# Nanobody substitutions against the archaeal DNA/RNA-binding protein Alba

Target, Alba: MSAQPSSIYIGKKPLLNYVLAAMINFNSGVDTVILKARGNMIGKAVDVARMVIERMLNTVKIEDIKIDSEFIEQEGGGKRRVSTIEITLKHELA

Starting nanobody: QVQLVETGGGLVQPGGSLRLSCTASGFSSYYPLGTWYRQAPGKQRELVAVILALFGYTNYTDSVRGRFTISRDNTKNMVYLQMNSLKPEDTAVYYCNVFRTGSWGQGTQVTVSS

In silico complex, binder last:
């Protein structure tokens, strides 16, 4: 169970809620946080990553960005394909 | 070396109030996150309250929401926890942390009993 990265799924809560979640994870000693988002939340995930790095903790770097797609269910039934992103943030240890 | 000093604990009756203070010394860097944790005997340390330094954005564990208030004095580099309407289940050693200091202070004991 050790050394697993923490994932944060970006949704409709205020931007700072996700920034706080990332900072709590880094504060607990986790070195890797993955921001996950899809569709119209992808830009928000990028904003969270940039705010963490630029305003909160400049020892955090973007280690990887994975872009993919998945199917989600639409309102009223049916499925559609949406873009996804996983932004891996790494806290560099001394 | 960063040293954390928690003060303000004590013995109070249910419904009472206490104000905890956290001083970090030996470290002049910016503190992006202020936190308070607590640990009751035989239990794991749990996060109680957090504050983002630059924005004043706060959050709390559900059991203390509405009763505890975390705050920060940027001019004195201090973090506070105002605890109101204290209950016996709030009895614990309270620890502050300001970011990944590598160690914990001694904490401050809060005891709520009649």
């Amino acid at each position: 169970m050790s050394a697993q990265p923490s994932s944060i799924y970006i949704g409709k809560k205020p931007l700072l809620n996700y920034v706080l979640a990332a900072m709590i994870n880094f504060n607990s000693g986790v070195d890797t946080v993955i921001l996950k988002a899809r569709g119209n939340m992808i830009g928000k995930a990028v904003d969270v990553a940039r705010m963490v790095i630029e305003r909160m903790l400049n020892t955090v770097k973007i280690e990887d960005i994975k872009i993919d797609s998945e199917f989600i269910e639409q309102e009223g039934g049916g499925k559609r394909r949406v873009s996804t992103i996983e932004i891996t943030l790494k806290h560099e240890l001394a | 070396q960063v040293q954390l000093v928690e003060t303000g604990g004590g013995l109070v009756q249910p419904g009472g109030s206490l104000r905890l203070s956290c001083t970090a010394s030996g470290f002049s860097s910016y503190y992006p996150l202020g936190t308070w944790y607590r640990q009751a005997p035989g239990k794991q340390r749990e996060l109680v309250a957090v504050i983002l330094a630059l924005f004043g954005y706060t959050n709390y564990t559900d059991s203390v929401r509405g009763r505890f208030t975390i705050s920060r004095d940027n001019t004195k580099n201090m973090v506070y926890l105002q605890m109101n309407s204290l209950k016996p289940e709030d009895t614990a050693v309270y620890y502050c942390n300001v970011f990944r200091t590598g160690s914990w202070g001694q904490g401050t004991q809060v005891t709520v009993s009649s």

The site on Alba is mostly helical, with L16, V19, L20, M23, I24, F26, N27, M51, R55 and M56, bordered by loop residues G29, V30, D31 and L57 and strand residue H91. The 114-residue nanobody meets it with all three CDR loops and part of the framework. Both chains are numbered sequentially, without an antibody numbering scheme.

All structures and binding effects here are computed, and only experiments could confirm them. The starting nanobody is the first lead.

## 1. L to M at position 33

With L to M at position 33 in CDR1, predicted affinity is about the same. L33 rests against target M23 and N27. Methionine keeps both and reaches target I24, while binder L54 picks up target L16. A flexible nonpolar chain of similar size seems tolerated, but the added contacts bring no clear benefit. The current lead stays.

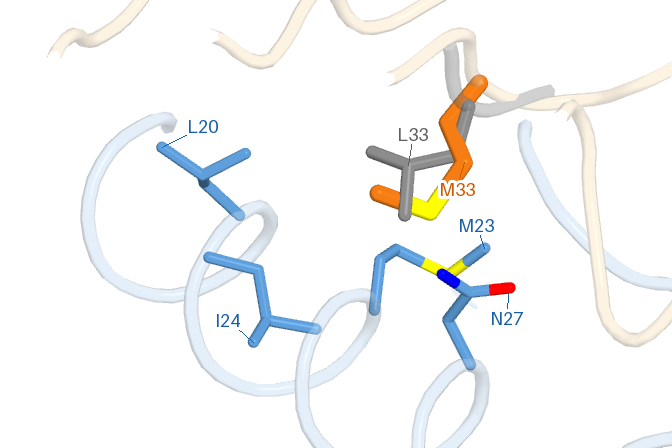
L to M at position 33, with the old side chain in gray, the new one in orange, and target L20, M23, I24 and N27 in blue. Each close-up shows one of several predicted models, with close polar atoms joined by dashes; the text follows the consensus of the predictions, so the two can differ.

## 2. L to N at position 52, R to L at position 100

This variant combines L to N at position 52 in CDR2 with R to L at position 100 in CDR3, and is predicted to bind far more weakly. It has no reliable pose. In the current lead, L52 lies against target L20, M23 and M56, while R100 forms a salt bridge with target D31 and hydrogen bonds to the backbone of F26 and V30. One substitution puts a polar group on a nonpolar patch and the other removes a charge, so either could be responsible. Neither is kept.

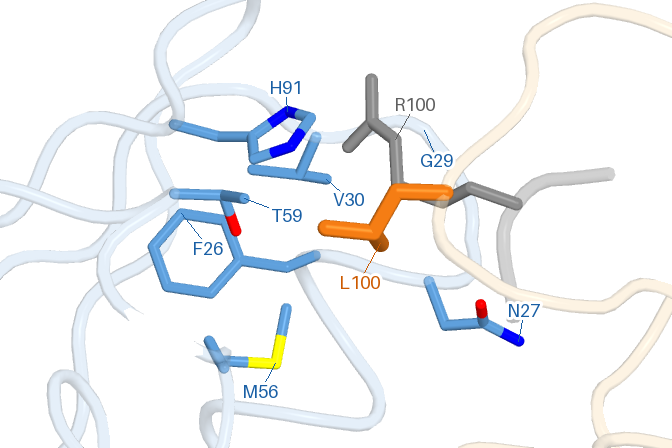
R to L at position 100, with target F26, N27, G29, V30 and H91.

## 3. T to R at position 35, Y to G at position 57

Predicted affinity decreases sharply with T to R at position 35 in CDR1 and Y to G at position 57 in CDR2. The variant cannot be placed with confidence. T35 only grazes target N27, and a long, charged arginine may not fit there. Glycine gives up the side chain that covered target L16, N17 and L20. The two effects cannot be separated, and the current lead stands.

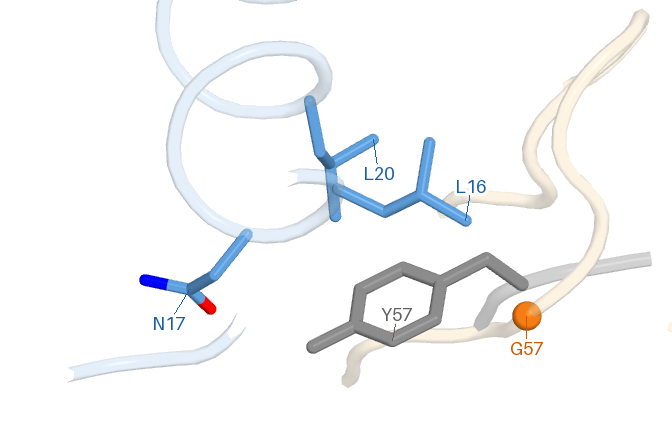
Y to G at position 57, laid onto the earlier design's pose beside target L16, N17 and L20.

## 4. L to R at position 52

On its own, L to R at position 52 is predicted to impair binding severely, leaving no dependable pose. Leucine sits among target L20, M23 and M56, none of which can balance a positive charge. Burying arginine there is probably costly, and L52 is retained.

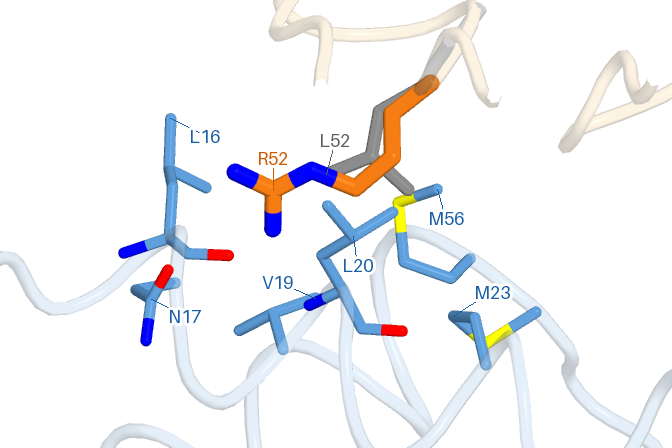
L to R at position 52, laid onto the earlier design's pose among target L16, V19, L20, M23 and M56.

## 5. L to Y at position 54, N to F at position 97

The variant with L to Y at position 54 in CDR2 and N to F at position 97 in CDR3 comes out behind in the prediction. Both original residues are peripheral, L54 brushing target R55 and N97 brushing target N27. Either new ring might crowd its surroundings, but the pose is too uncertain to tell. The pair is dropped.

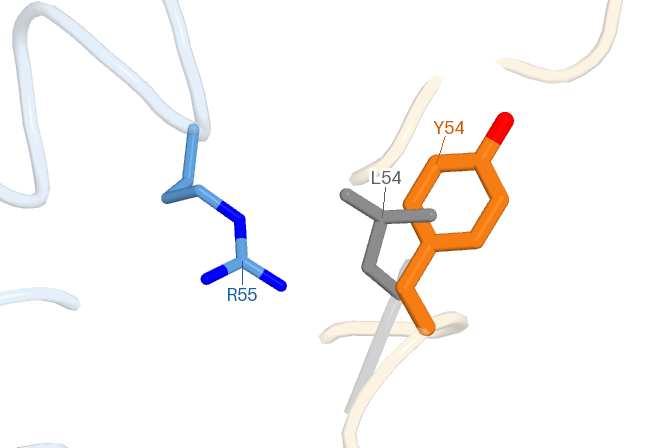
L to Y at position 54, next to target R55.

## 6. L to V at position 52, R to N at position 100

Predicted affinity is much lower with L to V at position 52 and R to N at position 100, and no trustworthy pose emerges. Valine has less reach toward target L20, M23 and M56. Asparagine can form hydrogen bonds, but it is short and lacks the charge to pair with target D31. Both losses may contribute, and the current lead is unchanged.

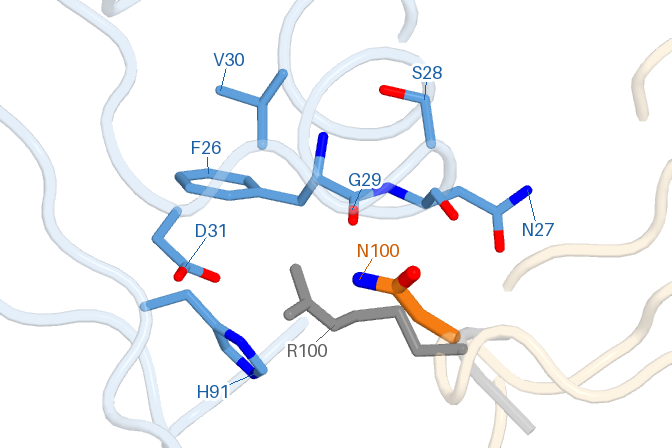
R to N at position 100, laid onto the earlier design's pose near target F26, N27, V30, D31 and H91.

## 7. Y to S at position 30, Y to V at position 57

With Y to S at position 30 in CDR1 and Y to V at position 57, predicted affinity increases greatly. Y30 only skimmed target R55 and M56, and serine makes no lasting contact. V57 keeps target L16 and L20 and lets go of N17.

Contacts are only lost, so they do not explain the gain. Removing a bulky ring may let the loops settle better while valine still covers the two leucines, though neither substitution can be credited alone. This variant becomes the current lead.

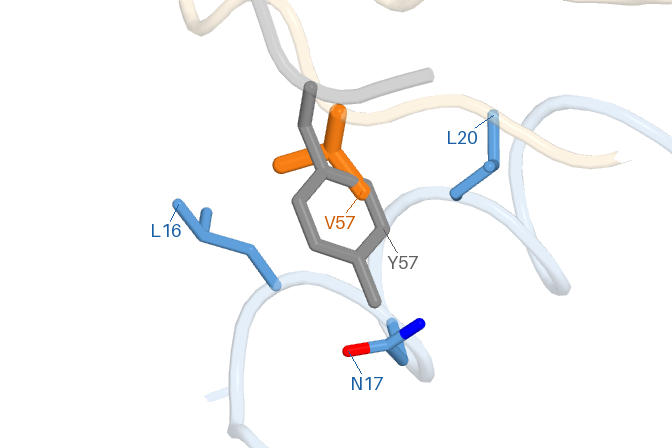
Y to V at position 57, with target L16, N17 and L20.

## 8. S to L at position 28, L to Y at position 54

S to L at position 28 in CDR1, together with L to Y at position 54, gives a variant predicted to bind more tightly. Position 28 has no steady contact with Alba before or after. Position 54 shifts from target R55 to M56, and binder L52 gains target V19, so better nonpolar packing is a plausible cause. Y54 also appeared in variant 5, which suggests that the accompanying substitution or the background matters. Both substitutions join the current lead.

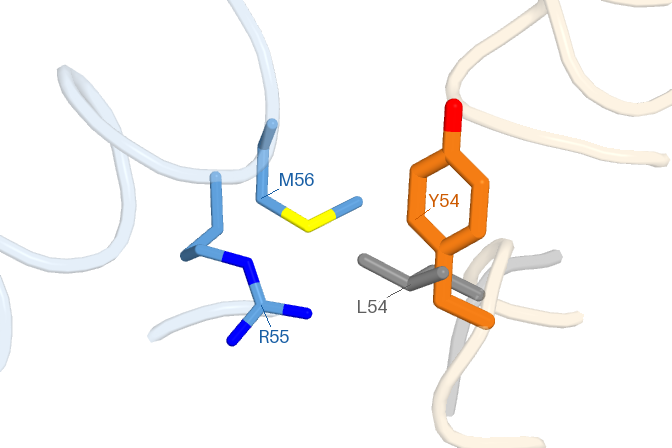
L to Y at position 54, with target R55 and M56.

## 9. L to G at position 33, Y to F at position 54

Pairing L to G at position 33 with Y to F at position 54 lowers predicted affinity steeply and leaves the pose uncertain. Phenylalanine retains the ring that met target M56, whereas glycine removes the whole side chain facing target M23 and N27. Glycine is therefore the likelier cause, although this is not isolated. Both are discarded.

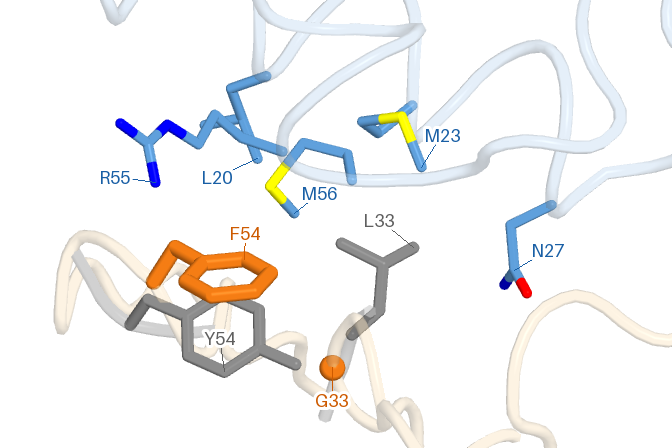
L to G at position 33 and Y to F at position 54, with target L20, M23, N27, R55 and M56.

## 10. V to T at position 57, F to L at position 99

The variant carrying V to T at position 57 and F to L at position 99 in CDR3 falls far behind in the prediction. Threonine, similar in shape to valine but polar, makes only faint contact with target L16 and L20. F99 spanned target M23, F26, N27 and L57, of which leucine reaches only L57.

Elsewhere, binder L47 gains target I24, but L52 loses target V19, F55 loses target R55, and R100 loses its hydrogen bond to target V30. The interface appears to loosen broadly, and the current lead stays.

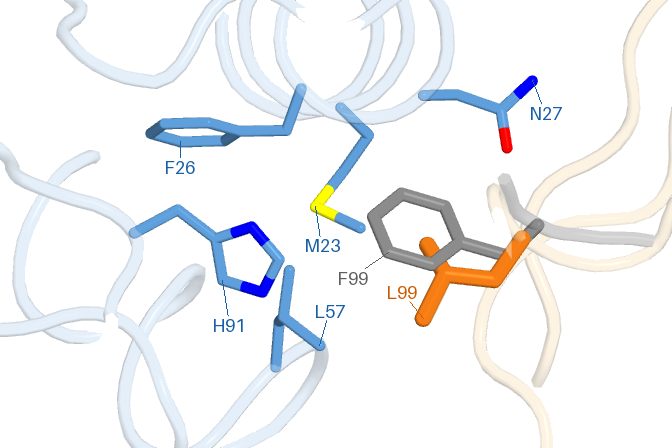
F to L at position 99, with target M23, F26, N27, L57 and H91.

## 11. R to L at position 100

Made alone, R to L at position 100 is predicted to weaken binding greatly. Leucine keeps only its contact and backbone hydrogen bond with target N27. The salt bridge to target D31 disappears, as do the hydrogen bonds to H91 and the backbone of F26 and V30. This polar edge seems to need arginine's length, charge and multiple donors, consistent with variants 2 and 6. R100 is retained.

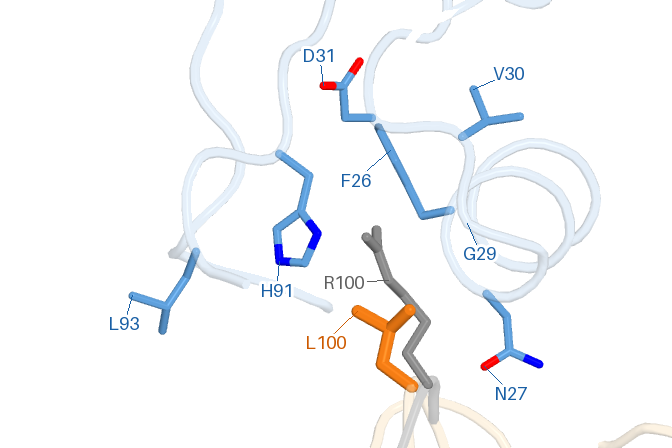
R to L at position 100, with target F26, N27, G29, V30, D31 and H91.

## 12. L to P at position 33, Y to R at position 54

With L to P at position 33 and Y to R at position 54, predicted affinity is far lower and the placement is unreliable. Proline may distort CDR1 and withdraw from target M23 and N27. Arginine replaces the ring on target M56 with a positive charge near target R55. Either could hurt, and neither is adopted.

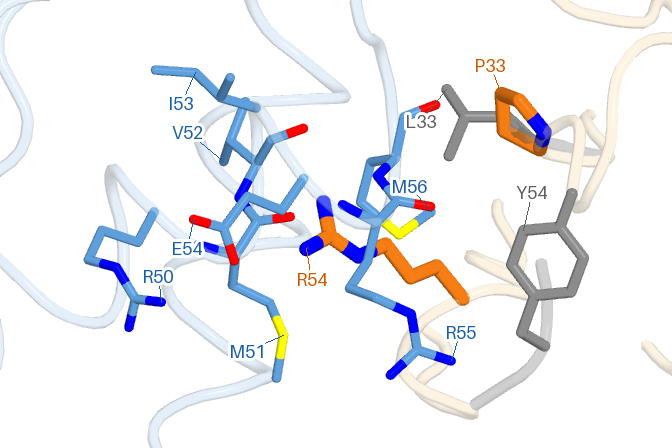
L to P at position 33 and Y to R at position 54, laid onto the earlier design's pose near target M51, R55 and M56.

## 13. L to V at position 52

L to V at position 52, now by itself, causes a large decrease in predicted affinity, with no credible pose. L52 bridges target V19, L20, M23 and M56. Valine is nonpolar too, but shorter and branched closer to the backbone, so reach and shape apparently matter as well as hydrophobicity. The current lead keeps L52.

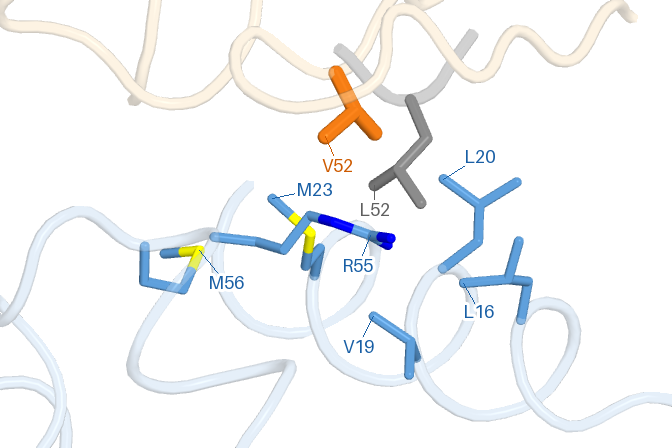
L to V at position 52, with target V19, L20, M23 and M56.

## 14. P to M at position 32, L to S at position 33

The neighboring substitutions P to M at position 32 and L to S at position 33 are predicted to impair binding heavily. The pose is unresolved. In the current lead, P32 touches target M23 and M56, and L33 touches target M23 and N27. Losing proline may relax CDR1, while the small, polar serine may leave target M23 poorly covered. The pair is not carried forward.

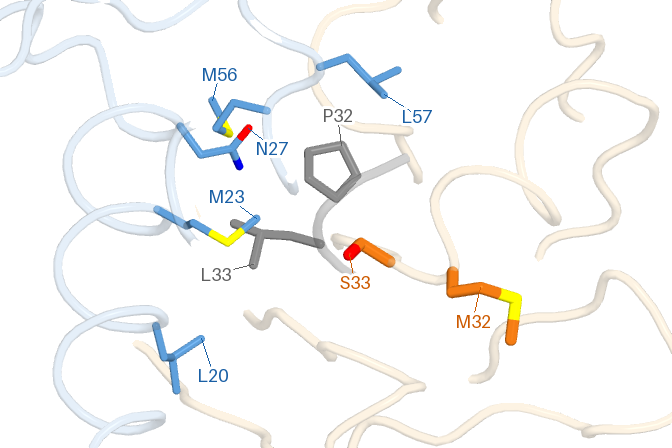
P to M at position 32 and L to S at position 33, with target M23, N27, M56 and L57.

## 15. P to D at position 32, L to V at position 52

This variant has P to D at position 32 and L to V at position 52, and is predicted to bind much more weakly, without a reliable pose. Aspartate would put a charge against target M23 and M56. However, V52 alone produced a large predicted loss in variant 13, so little can be inferred about position 32. The current lead stands.

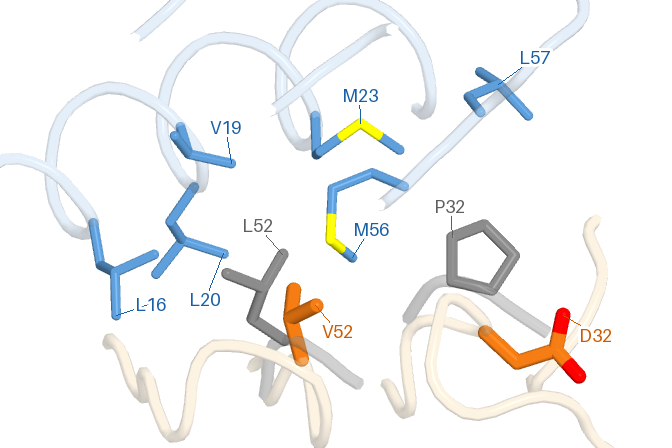
P to D at position 32 and L to V at position 52, laid onto the earlier design's pose near target V19, L20, M23 and M56.

## 16. A to I at position 53

With A to I at position 53 in CDR2, the variant comes out ahead in the prediction. Alanine grazed target M56, and isoleucine has no persistent contact with Alba. Binder L52 and Y54 both lose target M56, and R100 loses its hydrogen bond to target V30. The contacts do not account for the gain, which might come from the shape of CDR2. I53 enters the current lead.

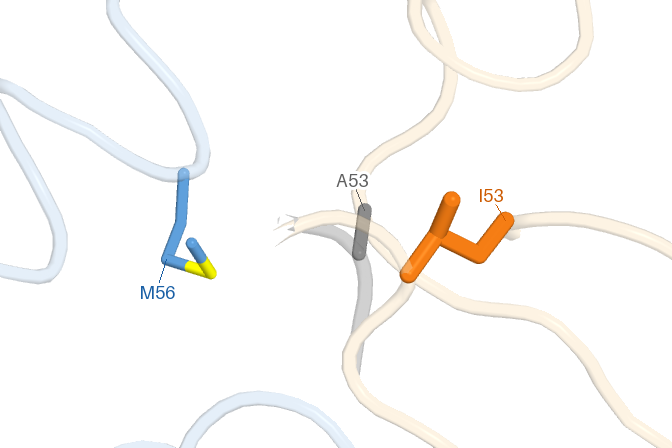
A to I at position 53, near target M56.

## 17. L to W at position 33, V to S at position 98

Predicted affinity drops sharply with L to W at position 33 and V to S at position 98 in CDR3, and the variant finds no well-defined pose. Tryptophan may be too large for the space leucine fills against target M23 and N27. V98 has only marginal contact with target N27, but serine could unsettle the base of CDR3. Neither substitution is kept.

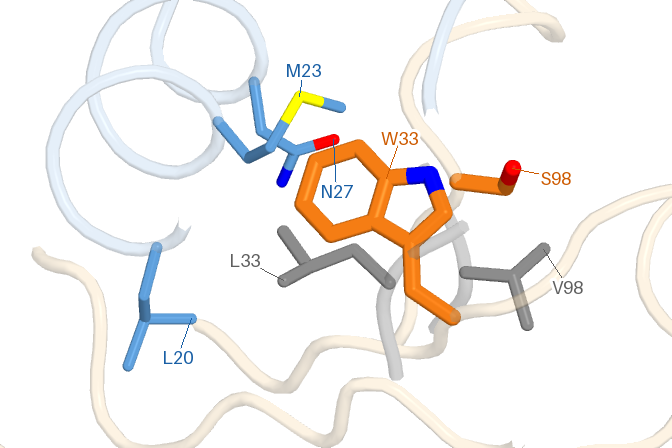
L to W at position 33 and V to S at position 98, with target L20, M23 and N27.

## The best design and what the predictions favor

The best design is variant 16: QVQLVETGGGLVQPGGSLRLSCTASGFLSSYPLGTWYRQAPGKQRELVAVILIYFGVTNYTDSVRGRFTISRDNTKNMVYLQMNSLKPEDTAVYYCNVFRTGSWGQGTQVTVSS

It carries L28, S30, I53, Y54 and V57, has a confidently modelled interface, and is predicted to bind far more tightly than the starting nanobody.

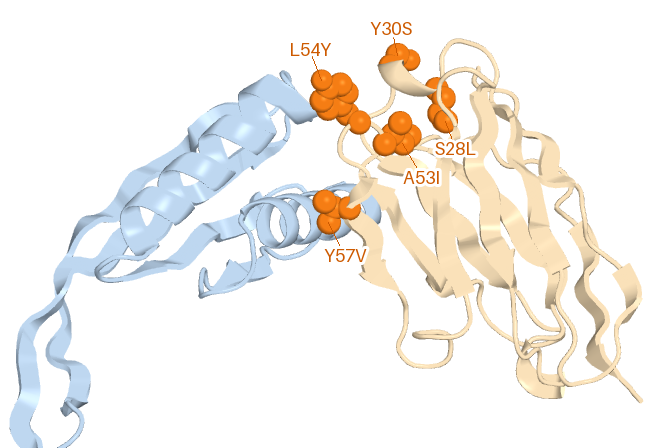
The final complex, with the target in pale blue, the binder in pale orange, and side chains that differ from the start as orange spheres.

The predictions favor nonpolar coverage of Alba's helical face. Binder L52 on target L20 and M23 has the clearest support, since both valine and arginine cause large predicted losses on their own. Binder P32 and L33 also cover target M23, and position 33 appears to suit a medium-sized nonpolar residue, leucine or methionine. Binder F99 spreads its ring across target M23, F26, N27, L57 and H91, and the compact V57 meets target L16. Three binder residues that were never varied complete the surface: V50 against target L20 and I24, F55 against target L16, M51, R55 and M56, and Y37, which hydrogen bonds to target N27.

At the polar edge, the predictions favor arginine at position 100, pairing with target D31 and hydrogen bonding to H91 and the F26 backbone. They argue against shortening or charging position 52 and against replacing R100 with leucine. More tentatively, because these were only tried in pairs, they disfavor very small, polar, rigid or oversized residues at position 33, replacing P32, a smaller residue at 99, and glycine or threonine at 57. The predicted gains come from changes around this core that leave P32, L33, L52, F99 and R100 in place.